Fitting a minibinder to ferrous iron transport protein A

A tryptophan sits in a loop bordering this site on ferrous iron transport protein A from Bacillota, where short helices meet an exposed strand. A 74-residue minibinder lays a strand alongside that one and rests a helix nearby. All structures and binding effects here come from computation, not from laboratory measurement.

Target: MPLSHTKKGQTVVLKEISWGKELKRKLNNLGLTDGVKLEIVKHSKLGPWIIEVRGARLALGRGIIDKIEVELA

Starting binder: HEEEEEEEEVSEEERERVRRLIRFYIREIVEEEGPVRFKVTVFPGGFVIIEIDREKKPEPGYEYEYEVEYVEEN

The two are predicted to dock like this:
């Protein structure tokens, strides 16, 4: 399912990033690699998706999260 | 003289919209996390990724500090 469909407090596993080369590379460098676990810290309809991955926190802007596929852990 | 000569891949209107979006996102993050530093990466189309650094605090008197990097490729 798209990351944009997750809820606060869920833990999910990264399955696929359907973005172009540069955006995908940036996400990979930040720890968003195939099979990594992500925790959903906070989100709102208008705000960013705040997630935790490998102990680091990232805020992903709207639009980015629509092309990140995850599975519930 | 127009110092913004970047062949118009990104219009000034789009840059201003992105700046407003960044400020809104930062306010949301600071409200949740308190004073922090950020690194903001902006991709074509106005998509942003924010790395939150809770180790290095902003200078005294500031609620946040951030730097922005614009990426040229989609």

Each design edits the incumbent, the best binder so far, and is compared with it.

Is F24R+E32V+E33Y predicted to be the better binder? Prediction: yes, better. In the binder's helix, Tyr33 trades a salt bridge with target Arg57 for contact with target Ile50 and Arg57 and a hydrogen bond to target Glu52. Binder Val32 still touches target Lys42, whose salt bridge passes to binder Glu28 and Glu31, while binder Arg24 only grazes target Leu46. The tyrosine's ring and hydroxyl plausibly suit this mixed surface, though no edit is isolated. All three carry forward.

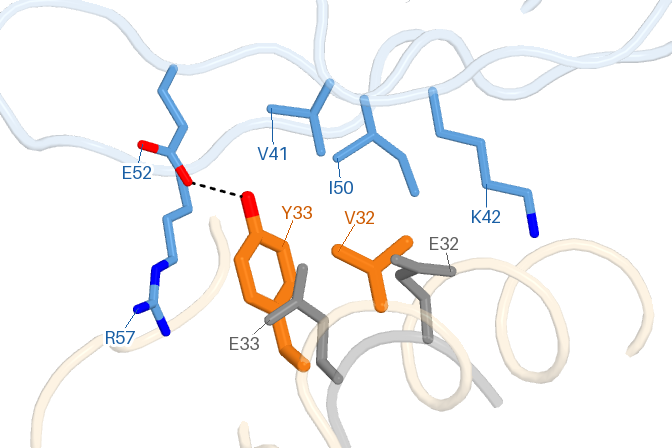
E33Y and E32V near target Lys42, Ile50, Glu52 and Arg57, with old side chains gray, new ones orange and target residues blue. The close-ups each come from a single predicted structure, whose polar contacts are dashed; some don't hold up in repeat predictions, and the text doesn't count them.

Does E28R+V32Q+F43A push affinity up or down? Prediction: down, sharply. Binder Arg28 gives up the salt bridge to target Lys42, though Gln32 still reaches that lysine. On the binder's first strand, Ala43 keeps target Leu23 but loses Glu22 and Lys26. Charge reversal and the missing ring may both contribute.

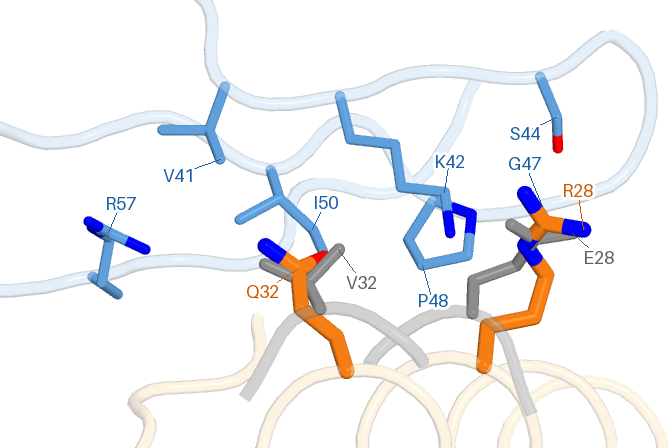
E28R and V32Q near target Lys42, Ser44 and Pro48.

Does Y33W+E51I+I52Y make the binder bind better? Prediction: no, it binds far worse. Binder Trp33 reaches target Ala59 but lacks the hydrogen bond to target Glu52. On the binder's second strand, Ile51 loses target Leu58, and Tyr52 loses the backbone hydrogen bond to target Arg57, suggesting that the paired strands fray.

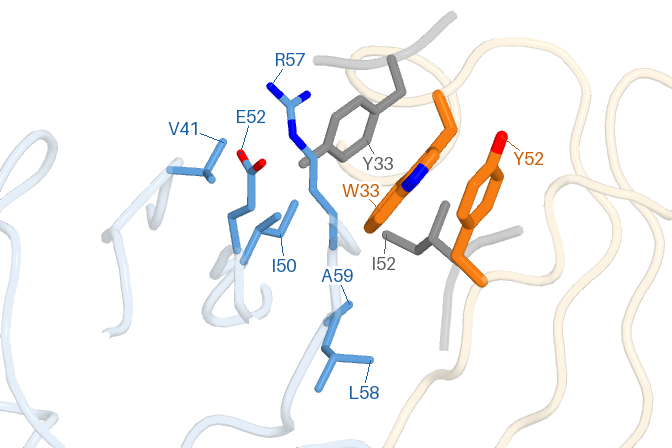
Y33W and I52Y near target Ile50, Glu52, Arg57 and Ala59.

Would D53Y+R54D+E73N bind any differently from the incumbent? Prediction: no, essentially the same. In the binder's loops, Asp54 turns a like-charge pairing with target Arg57 into a salt bridge but drops the hydrogen bond to target Gly55. Binder Tyr53 remains peripheral, and Asn73 removes a negative charge beside target Glu22. Gains and losses may cancel, and the incumbent stays.

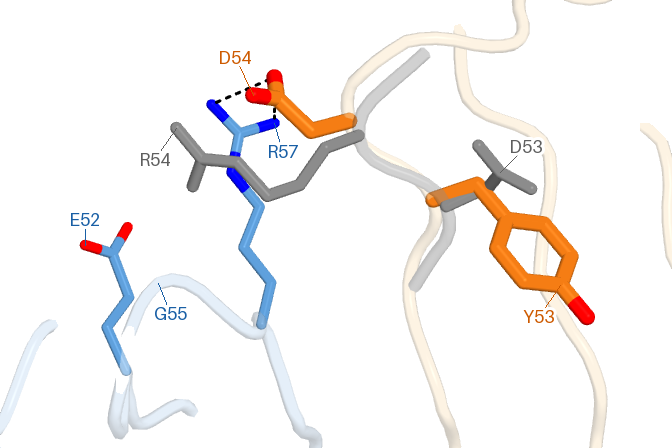
R54D and D53Y near target Glu52, Gly55 and Arg57.

Could Y25S+E28V+V48F give a tighter hold? Prediction: no, a looser one. Binder Tyr25 lies against target Gly47, Pro48 and Gly61 and hydrogen-bonds to the backbone of target Arg62; serine keeps only the proline. Binder Val28 cannot form the salt bridge to target Lys42. These helix losses probably outweigh the contact that binder Phe48 adds with target Gly61.

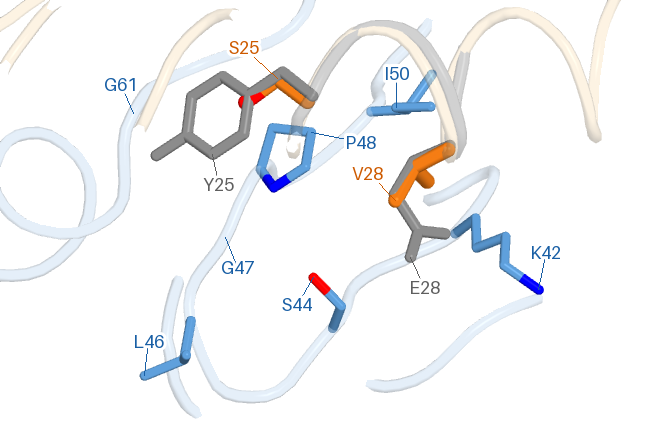
E28V and Y25S near target Lys42, Gly47, Pro48 and Gly61.

Is Y25V+Y33E+E51S expected to be the better binder? Prediction: no, far worse. The model finds no reliable placement, so new contacts cannot be read. Both interface tyrosines of the binder's helix go, along with the side chain touching target Leu30 and Leu58, which may leave too little to anchor it.

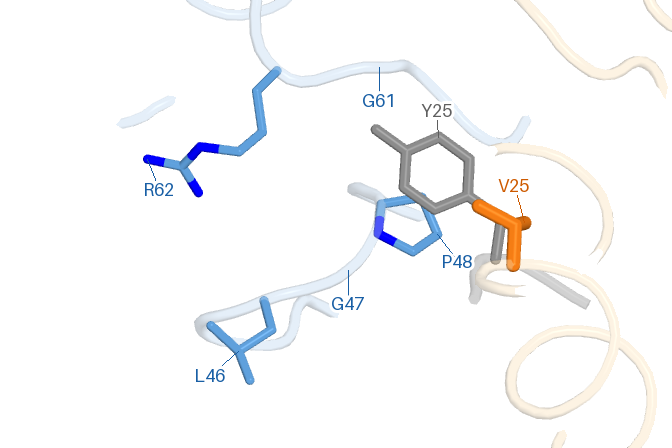
Y25V near target Gly47, Pro48, Gly61 and Arg62.

Which way does E28F+I50F+I52K move affinity? Prediction: far down. Binder Phe28 meets the target's Leu46 to Pro48 loop but forfeits the salt bridge to target Lys42. Binder Phe50 stays paired with target Ala59, whereas binder Lys52 loses steady contact altogether, perhaps repelled by target Arg57. Both binder tyrosines, 25 and 33, lose their hydrogen bonds.

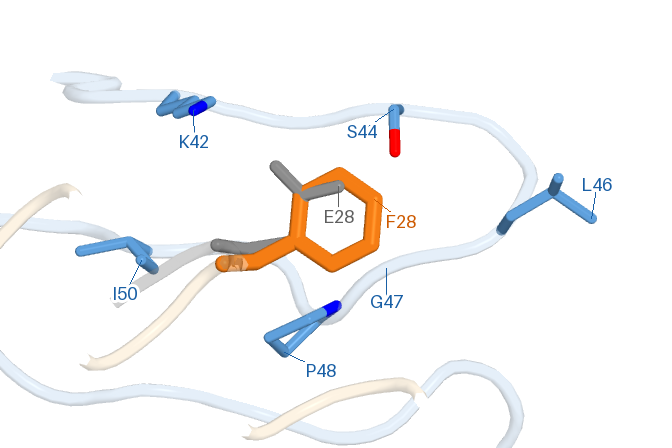
E28F near target Lys42, Leu46, Gly47 and Pro48.

Does E28L+V48K+E73Y improve binding? Prediction: no, it binds worse. Binder Leu28 touches target Lys42, His43, Pro48 and Ile50, but without a salt bridge. Binder Lys48 keeps its backbone pairing, Tyr73 rests on target Glu22, and binder Tyr25 loses its hydrogen bond. Broader nonpolar contact apparently fails to repay the polar losses.

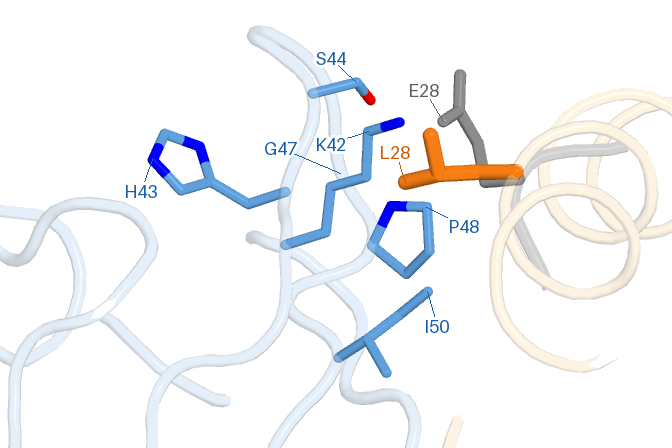
E28L near target Lys42, His43, Pro48 and Ile50.

Would V48L+I52W+E73N change how strongly the binder binds? Prediction: yes, it binds more weakly. Binder Leu48 stays paired with target Gly61, and Asn73 touches target Glu22. Binder Trp52 spreads over target Ile50, Arg57, Leu58 and Ala59, yet the backbone hydrogen bond to Arg57 disappears. Bulk may be prying the strands apart.

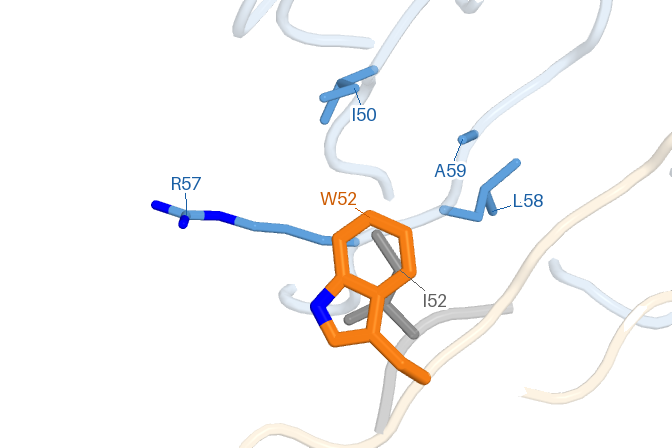
I52W near target Ile50, Arg57, Leu58 and Ala59.

Could V40I tighten the hold? Prediction: no, it loosens. Neither valine nor isoleucine at this position in the binder's first strand makes steady contact with the target. The contacts do not explain the result; the extra carbon might disturb the binder's own core.

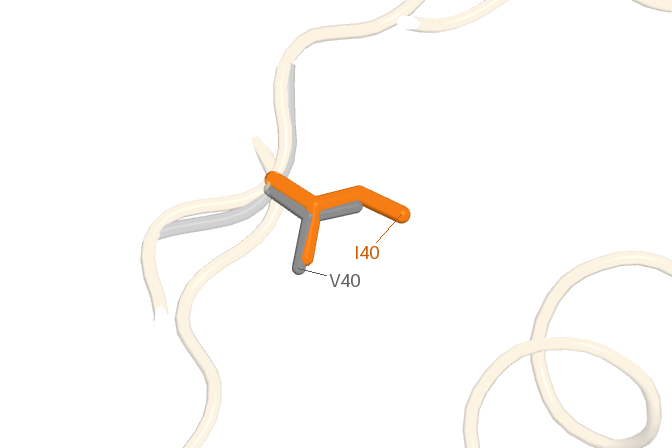
V40I, with no target residue close enough to be drawn.

Is Y33I predicted to be the better binder? Prediction: no, worse. Binder Ile33 still touches target Arg57 but loses target Ile50 and the hydrogen bond to target Glu52. Because this edit stands alone, it suggests that a hydrophobic side chain is not enough here, and that tyrosine's reach and hydroxyl matter.

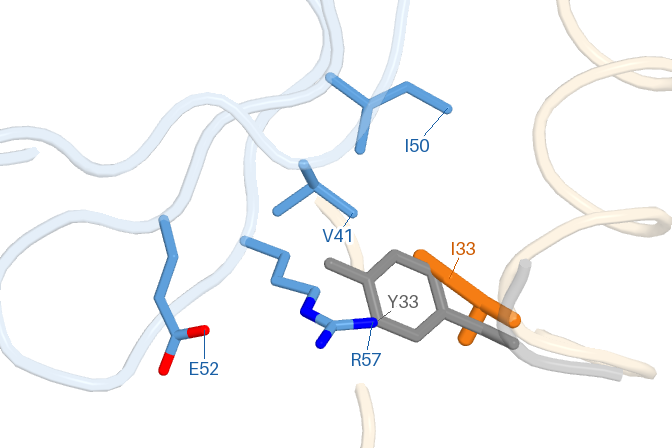
Y33I near target Ile50, Glu52 and Arg57.

Does V48M push affinity up or down? Prediction: neither, it seems. Like valine, binder Met48 hydrogen-bonds to target Gly61 through its backbone. Every side chain tried here preserves that bond, so it appears largely indifferent to their identity. Valine stays.

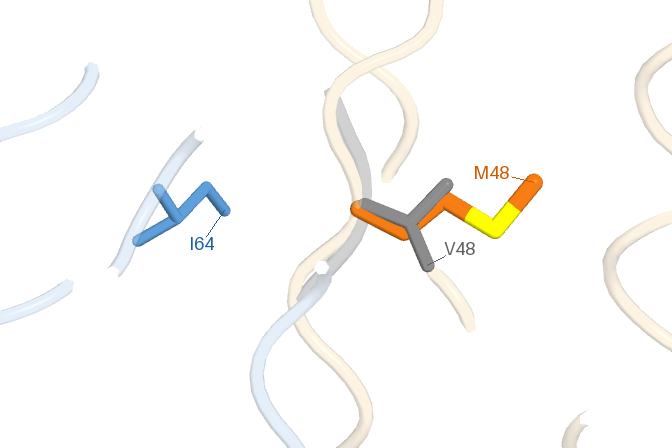
V48M near target Ile64.

Does E51L make the binder bind better? Prediction: no, binding stays about the same. Binder Leu51 touches target Leu30 and Leu58 just as glutamate does. The glutamate's carbon stem may already supply what these leucines need, and it is retained.

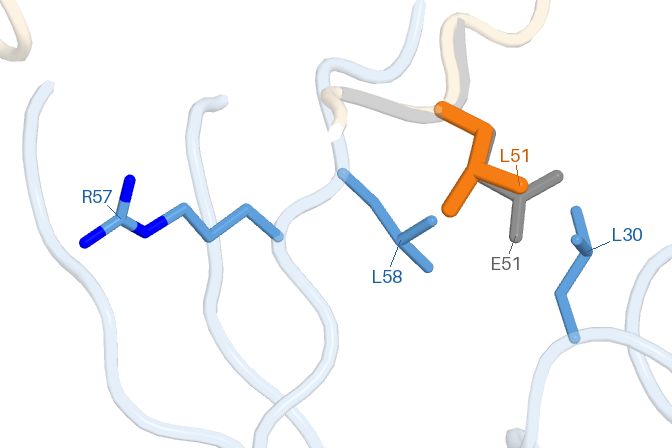
E51L near target Leu30, Arg57 and Leu58.

Would E73D bind any differently from the incumbent? Prediction: no, essentially no differently. Near the binder's C-terminus, Asp73 touches target Glu22 and still places a negative charge beside it. Shortening the acid leaves the chemistry much as it was, and the edit is not kept.

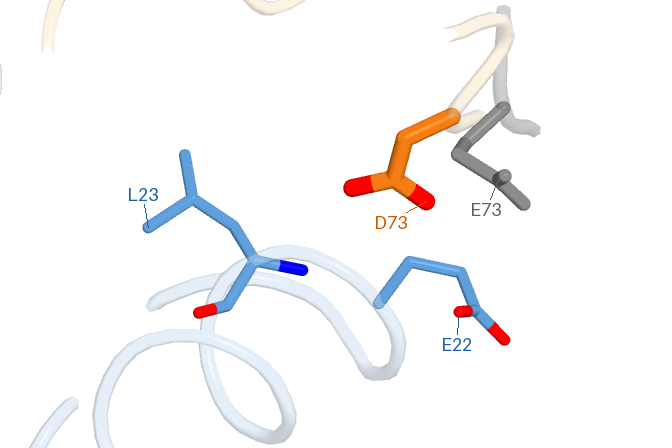
E73D near target Glu22 and Leu23.

Could I52Q give a tighter hold? Prediction: no, a far looser one. Binder Gln52 loses both side-chain contact and backbone pairing with target Arg57, and binder Tyr33 loses its hydrogen bond to target Glu52. Every replacement tried here breaks the pairing, which suggests that isoleucine, compact and favorable to strands, holds this end of the interface in place.

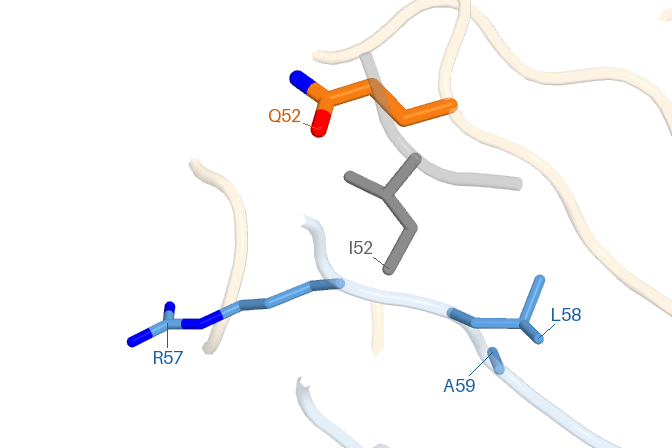
I52Q near target Arg57, Leu58 and Ala59.

Is I29K+V32S+Y33L expected to be the better binder? Prediction: no, far worse. No trustworthy bound arrangement emerges. In the incumbent, these helix positions cover target Ala59, Lys42, Ile50 and Arg57. Adding charge and polarity while removing the tyrosine probably spoils that face, though the blame cannot be divided.

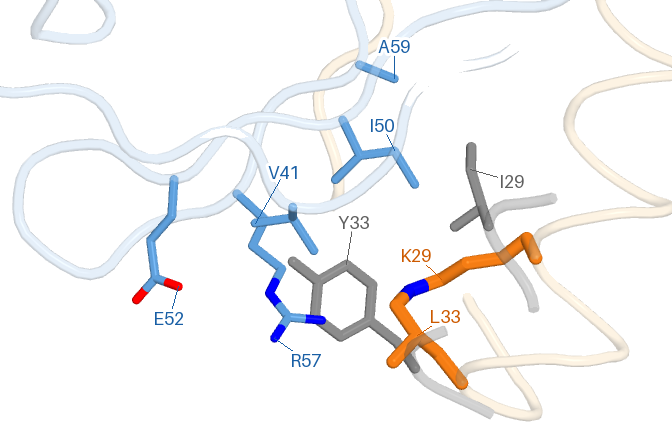
Y33L and I29K near target Ile50, Glu52, Arg57 and Ala59.

Which way does F47N move affinity? Prediction: up. Early in the binder's second strand, Asn47 keeps phenylalanine's contacts with target Trp19 and Ile64 and loses target Gly63. Those contacts do not explain the gain, though a smaller polar residue may sit more easily at this edge. The edit carries forward.

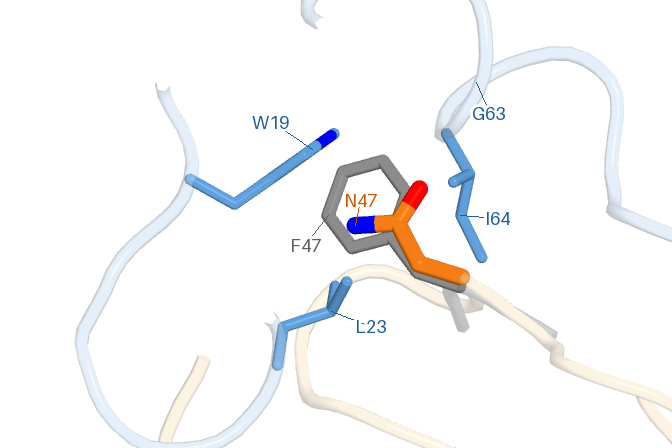
F47N near target Trp19, Gly63 and Ile64.

The best design overall is F24R+E32V+E33Y+F47N, predicted to bind far better than the start, with a confidently modelled interface.

Final binder: HEEEEEEEEVSEEERERVRRLIRRYIREIVEVYGPVRFKVTVFPGGNVIIEIDREKKPEPGYEYEYEVEYVEEN

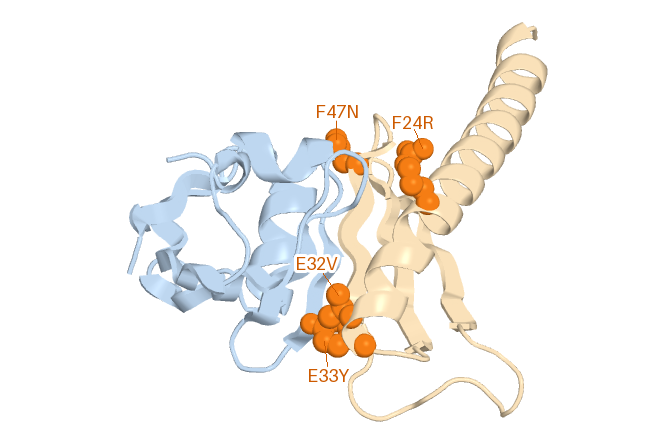
The whole final complex, with the target pale blue, the binder pale orange and side chains that differ from the start as orange spheres.

The predictions favor a binder whose positions 48, 50 and 52 pair through the backbone with target Gly61, Ala59 and Arg57. Isoleucine is preferred at binder position 52, while 48 tolerates methionine and 51 leucine. Binder Ile49 and Phe43 lie against the target helix bearing Leu23 and Lys26, and asparagine beats phenylalanine at binder position 47, beside target Trp19.

On the binder's helix, the predictions favor tyrosine at 33, between target Ile50, Glu52 and Arg57. On evidence from combined edits only, they also favor tyrosine at 25 over target Pro48, an acid at 28 facing target Lys42, and nonpolar residues at 29 and 32. They disfavor removing those tyrosines or that acid, placing bulky or polar residues at binder position 52, and enlarging binder Val40 to isoleucine.